# Mutating a nanobody against a DUF4878 domain-containing protein

The target was a DUF4878 domain-containing protein from a Thermoleophilaceae bacterium. Its site combined a hydrophobic patch, spanning helices and strands, with a neighbouring cluster of arginines. All structures and binding outcomes below were predicted by a model rather than measured.

Target sequence: MRRLSLIAMLLCAALAGCGSTPEDEAEQTVRDWIKAFNARDPKICTELYSEKFIKTTLRSSGKRGQRRCLRQLERFGPKGSTEITLRTIDKTVKTGDIISVSSQIETNGTQGRLTFNLTESDGKWRIDAVG

Starting nanobody: QVQLVESGGSLVQPGGSLRLSCAASGRTYPIKVRGWFRQAPGKEREFVAAINRILSITNYADSAKGRFTLSRDNTKNTVYLQMNSLKPDDTAVYYCAADLGLSVDFDADEYNYWGQGTQVTVSS

Predicted starting complex, target first:
């Protein structure tokens, strides 16, 4: 365990660019969002959305903001009723402190697009906006 | 910084049809959900229908199912409510509402922006 971690870190340094880039982390947050949405998993509210998302999009904050986020997640119906399939990520662009992830999706078989804007807080790239 | 303007309300006979429009202007690109609510005299505002343009999902109140249909024109930033088989009980002021979230919510308190309303009157 500890030796594998040290070897991985050394190999990362030797291979230049080892480790996840901010773009890779942002894309992983988007994939996690899709899974959490489909599972109705509260982590979409507690881990994947930023405080800015809760404040600006849900017009709330703190514990009340978290409750509102969970209630809105519930309004998509039980697990299995509204499902999003990620078809592809078209483009991931970092502009200053913001990463924009553009994706093609299907919602219950209907094709569409989602674009995510993410910023970093507490070492994690979180979703500020979905459009 | 979003303005919603409803139009298309009028007087119609029972069994008739109307098409309501809700045009949005201002900083509209964050808007994902447009909803229709109605309020009859002496009654509380009630949910009619809502549409999410991003996920292409809709929600209809039981009183609207089978008779009312949402549609949208993204180039005009406009949502339509086609109302068929109108009944006197459909008489109300119809309000358009908009929200930045993704859920097609029946709760009026979840909507941030509201229009001024358009009157629909169905008389026998």

Residues are numbered sequentially along each chain, without an antibody numbering scheme.

The starting binder met the hydrophobic patch, which included target W33, F76, I84 and L114, with I54, L55 and I57 of CDR2 and L102 of CDR3. Binder D105 and E110, also in CDR3, formed salt bridges with helical target arginines, while K32 of CDR1 hydrogen-bonded to the backbone of target V130. Each mutant was made from the running best and compared with it.

## Mutant 1: I54L and V104P

This mutant ranked higher and became the running best. Binder L54 kept the isoleucine's contacts with target L114 and G131 and also reached V130. In CDR3, V104 had lacked a steady partner, whereas proline rested against target F76 and may have stiffened the loop. Elsewhere, binder D99 gained a salt bridge to target R59, although binder L102 lost its packing with target W33. Neither mutation could be credited alone.

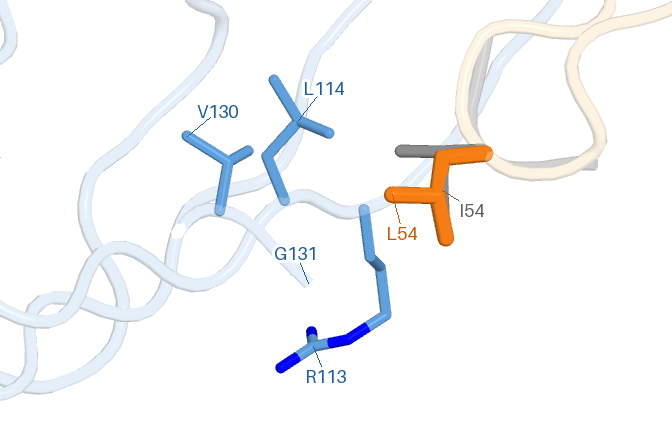
I54L near target L114, V130 and G131, with the old side chain gray, the new one orange and target residues blue. These views use one predicted model apiece and draw its polar contacts as dashes; the text goes by what most predictions agree on, which may be fewer bonds.

## Mutant 2: S103G

Glycine at this CDR3 position ranked far lower. Serine had fitted against target Q72 and F76, but glycine offered only a backbone hydrogen bond to Q72, and binder D99 lost its salt bridge. Removing the side chain probably left a gap and loosened the loop.

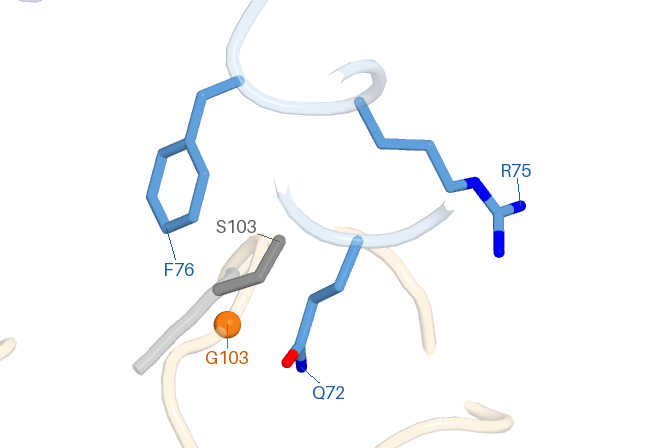
S103G beside target Q72, R75 and F76.

## Mutant 3: S56I

The S56I mutant ranked far lower. The CDR2 serine had only grazed target T110, yet with isoleucine the model could not place the binder reliably. So faint a contact did not explain the loss, though a branched, hydrophobic side chain may have disturbed the loop.

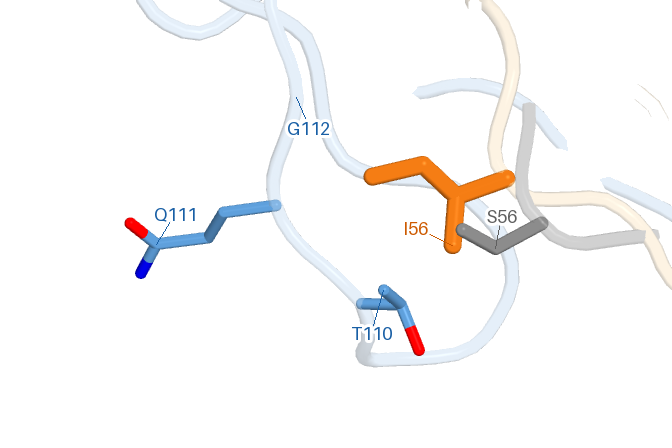
S56I near target T110, Q111 and G112.

## Mutant 4: L55F and F106L

Together these mutations ranked far lower. Binder L55 had lain against target I84 and L114, and phenylalanine extended this to W33, F76 and T107. In CDR3, F106 had leaned on target R75, which leucine scarcely reached. An aromatic ring can stack against arginine, so losing it may have been costly, but F55 might also have crowded its pocket.

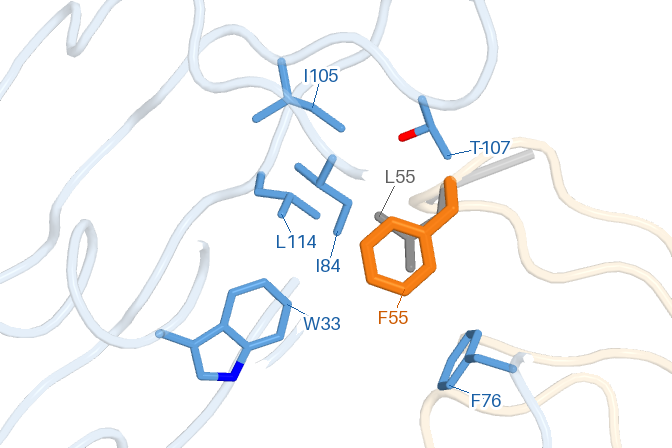
L55F among target W33, F76, I84, T107 and L114.

## Mutant 5: G101N, L102D, S103R and D105L

This reworking of CDR3 ranked far lower. No dependable complex emerged. The mutations placed a charge at binder position 102 near target W33 and F76, swapped the snug S103 for a long arginine, and removed the D105 salt bridge to target R75. Asparagine also replaced a glycine that had brushed target T57, L58 and Q72. Any of these could have been responsible.

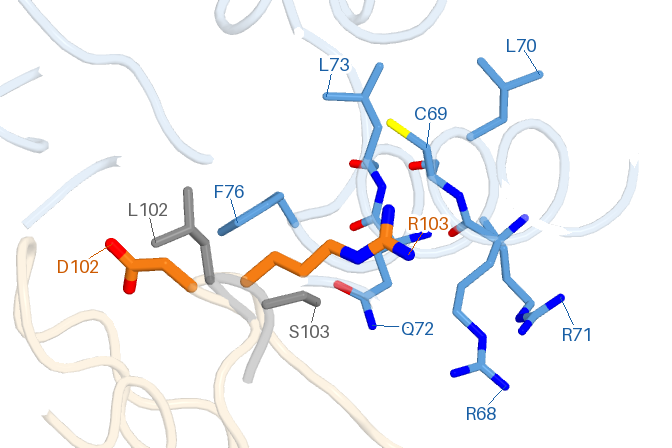
S103R and L102D near target R68, R71, Q72 and F76, with the mutant laid onto the earlier design's pose.

## Mutant 6: L55F and F106H

The pair ranked lower. Binder F55 again added target W33 and F76 to the leucine's partners, while H106 preserved the contact with target R75. The drop was smaller than in mutant 4, which differed only at position 106, suggesting that a flat ring suited R75 better than leucine did. The remaining loss could have come from either mutation.

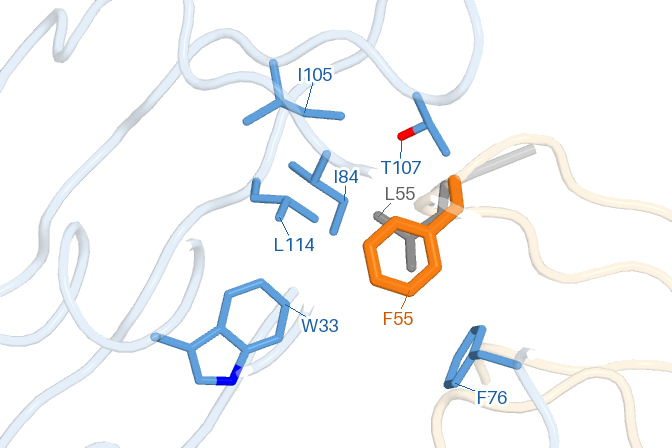
L55F in the pocket of target W33, F76, I84 and L114.

## Mutant 7: L54W and G101R

With both side chains enlarged, the design ranked far lower. Its pose became uncertain. Binder L54 had fitted against target L114, V130 and G131, and G101 had lain close to target T57, L58 and Q72. One or both spaces were perhaps too tight for the replacement.

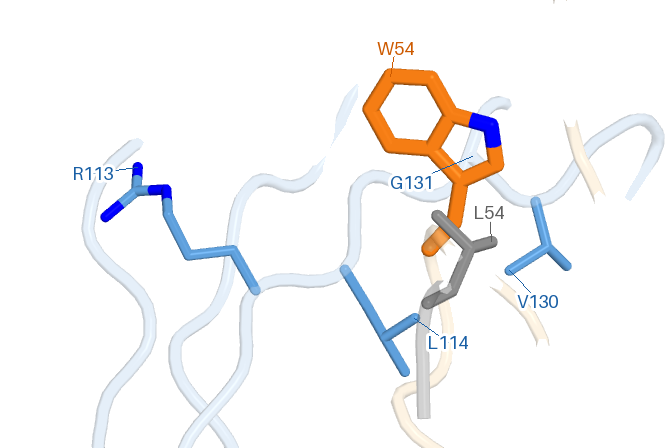
L54W beside target L114, V130 and G131.

## Mutant 8: D99Y and P104S

These CDR3 mutations ranked far lower. Binder Y99 traded the salt bridge with target R59 for a hydrogen bond to Q72. Binder S104 gave up the proline's contact with target F76 and only skimmed R75. Two interactions gained in mutant 1 thus vanished together, and their costs could not be separated.

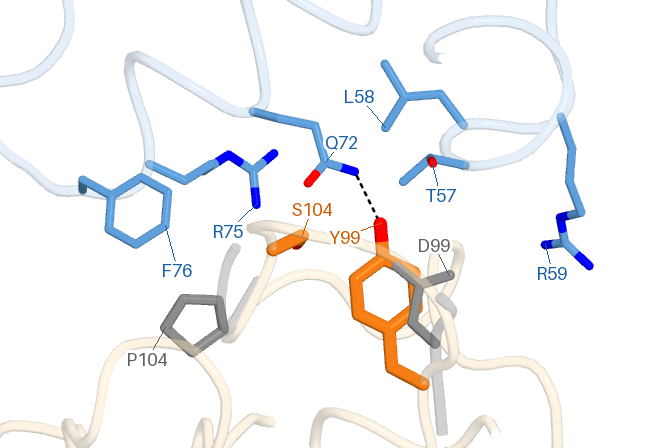
D99Y and P104S near target R59, Q72, R75 and F76.

## Mutant 9: N112A

Alanine ranked higher, and N112A was carried into the running best. Both the old and new residues at this CDR3 position sat against R59 in a target loop, so the contacts did not explain the gain. The asparagine's amide appeared dispensable.

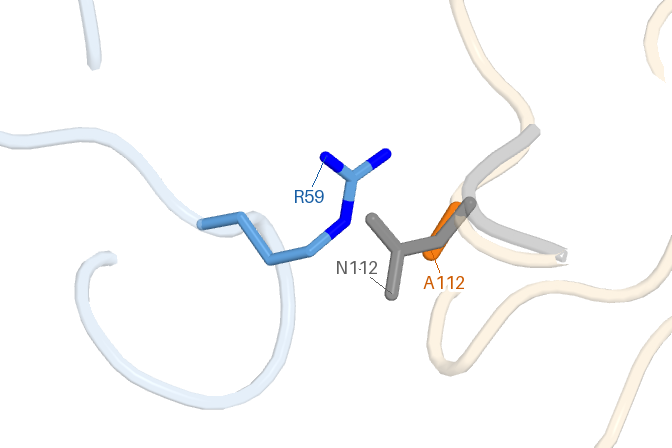
N112A beside target R59.

## Mutant 10: S56D

The ranking stayed about level, and the running best kept serine. Aspartate made fuller contact with target T110 than serine had, without evident benefit. Set beside S56I, this suggested that binder position 56 tolerated small polar residues.

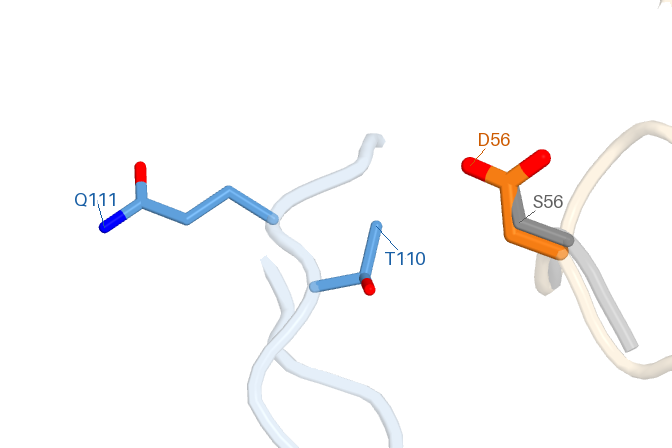
S56D near target T110 and Q111.

## Mutant 11: F106S and A112E

This combination ranked lower. Binder S106 retained only a trace of the phenylalanine's contact with target R75. Binder E112 lay against target R59, as alanine had, but formed no salt bridge despite their opposite charges. Loss of the ring was a plausible cause, though it was not isolated.

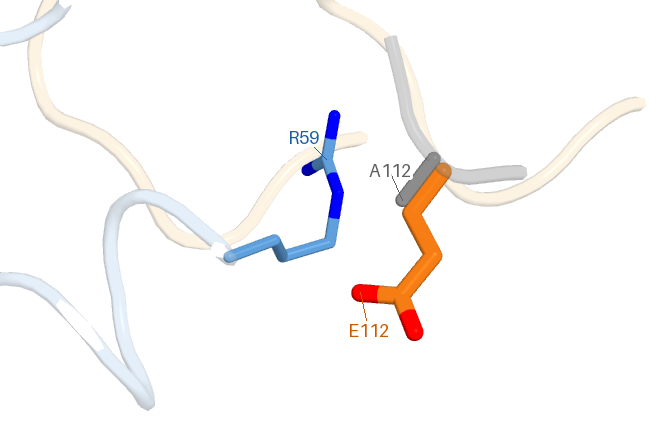
A112E beside target R59.

## Mutant 12: P30N, L54A, P104V and D107E

The four mutations together ranked lower. Binder A54 lost the leucine's packing with target L114, V130 and G131, forming a main-chain hydrogen bond with R113 instead. Binder V104 no longer held target F76, and position 30 in CDR1 had no steady partner before or after. In CDR3, E107 turned a glancing contact with target R75 into a salt bridge, but the new polar bonds apparently did not repay the lost packing.

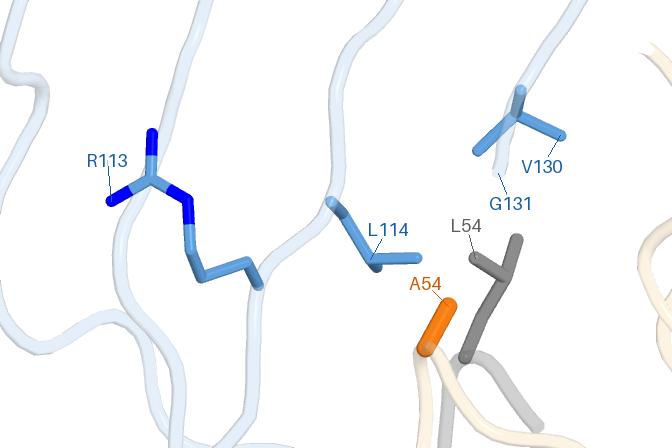
L54A near target R113, L114, V130 and G131.

## Mutant 13: L55I and L102E

The resulting design ranked far lower. The model found no convincing way to dock it. Binder L55 had nestled against target I84 and L114, where isoleucine's different branching might have fitted poorly. Binder L102 had lightly touched target W33, Y49, Q72 and F76, largely aromatic surroundings that were probably unfavourable for a carboxylate.

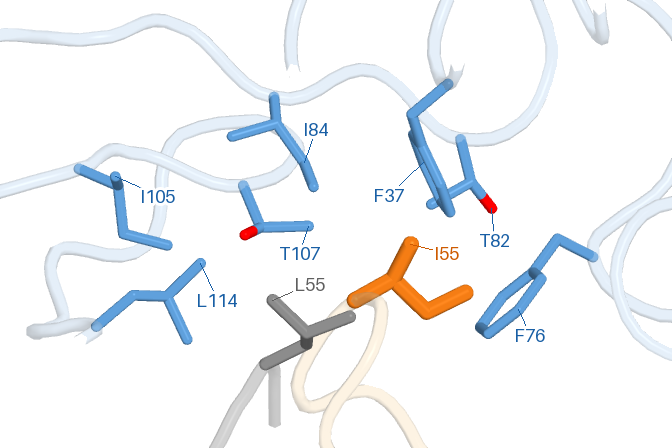
L55I near target F76, I84 and L114, with the mutant laid onto the earlier design's pose.

## Mutant 14: I57V, S103A, D105S and D107E

This set ranked higher and became the running best. Binder A103 kept the serine's packing with target Q72 and F76, added R75, and hydrogen-bonded to Q72 through its backbone. Binder V57 retained target F76 but lost T82 and T107.

Binder S105 replaced the aspartate's salt bridge to target R75 with a hydrogen bond, while binder E110 shifted a salt bridge from R68 to R75. Binder E107, like the aspartate before it, hardly met R75. Smaller side chains may have let the loops settle better, but no single mutation could be credited.

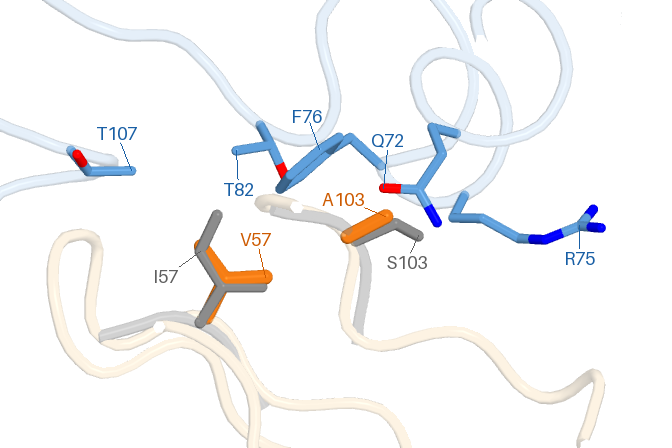
S103A and I57V near target Q72, R75, F76, T82 and T107.

## Mutant 15: F106E and Y111P

These changes ranked far lower. The binder adopted a different pose, in which position 106 left target R75 and the glutamate formed salt bridges with R68 and R71. Binder P111 lost the tyrosine's faint contact with target R59. The new charge may have drawn CDR3 out of place, or proline may have reshaped it.

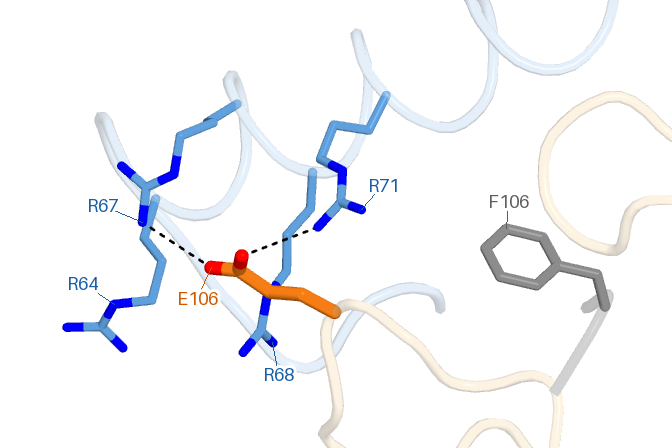
F106E near target R64, R67, R68 and R71, with the old binder laid onto the new pose.

## Mutant 16: L100P

L100P ranked about the same and was not carried forward. The CDR3 proline kept the leucine's contact with target T57 and added R59, and binder G101 gained a main-chain hydrogen bond to T57. The position accepted a rigid residue, but the extra contacts brought no predicted advantage.

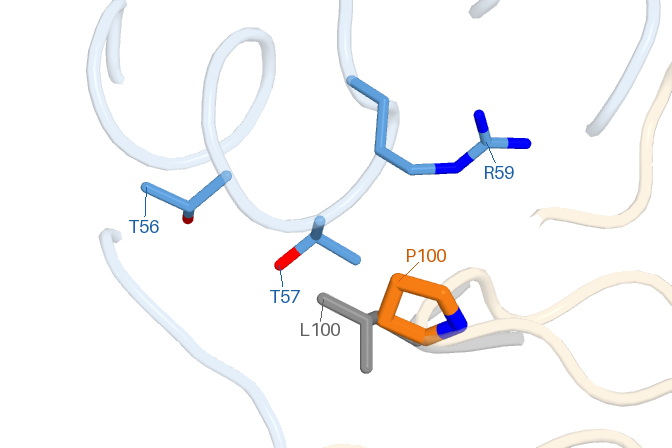
L100P beside target T56, T57 and R59.

## Mutant 17: L102E

On its own, L102E ranked far lower. Leucine had sat against target W33 and F76. Glutamate lost W33, lay against F53 and F76, and made a backbone hydrogen bond to Q72. Burying a charge among aromatic rings was the likely penalty, consistent with mutants 5 and 13, which also carried an acid here.

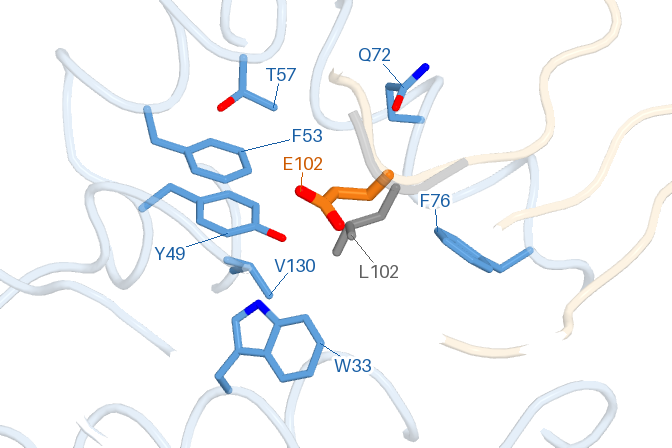
L102E among target W33, Y49, F53, Q72 and F76.

## Mutant 18: K32F, L55S, V57F and L102M

This mutant ranked far lower. It yielded no trustworthy pose. Binder F32 could not supply the lysine's hydrogen bond to the target V130 backbone, and S55 lacked the hydrophobic bulk that had met target F76, I84, T107 and L114. Binder V57 and L102, both against target F76, changed too, so the cause remained unresolved.

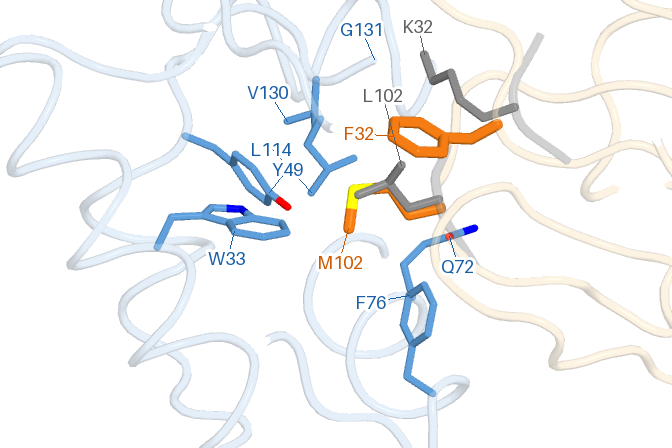
L102M and K32F near target W33, F76, V130 and G131.

## What the target wants from a binder

The best design overall was mutant 14, carrying I54L, I57V, S103A, V104P, D105S, D107E and N112A. It ranked far higher than the start, and its interface was predicted with confidence.

Final sequence: QVQLVESGGSLVQPGGSLRLSCAASGRTYPIKVRGWFRQAPGKEREFVAAINRLLSVTNYADSAKGRFTLSRDNTKNTVYLQMNSLKPDDTAVYYCAADLGLAPSFEADEYAYWGQGTQVTVSS

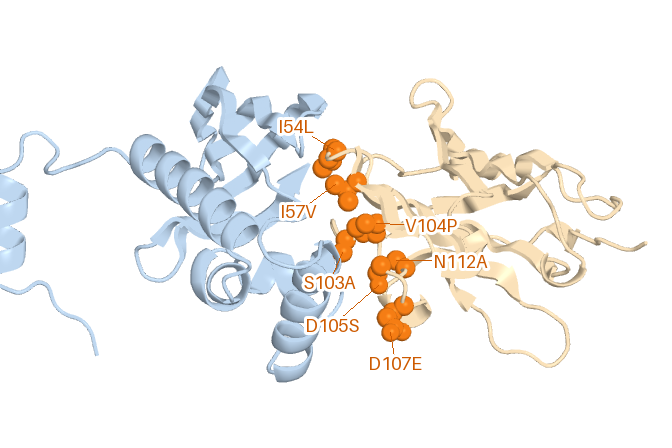
The final complex, with the target pale blue, the binder pale orange and side chains that differ from the start as orange spheres.

The predictions favoured covering the target's hydrophobic patch with modestly sized aliphatic residues. Binder L54 met target L114 and G131, L55 met F76, I84 and L114, and L102 met W33 and F76. Binder V57, A103 and P104 completed the ring around target F76, and binder K32 held the target V130 backbone.

Along the arginine cluster, the predictions favoured an aromatic ring at binder position 106 against target R75, acids at binder 99 and 110 for target R59, R71 and R75, and alanine at binder 112. A small polar residue sufficed at binder 105. Several of these preferences rested on combined mutations or on contacts alone.

The clearest changes to avoid in the binder were an acid at 102, glycine at 103 and isoleucine at 56. Every mutant that replaced L54, L55 or F106 also ranked lower, though always alongside other changes. Extra contacts and salt bridges did not by themselves improve predicted binding.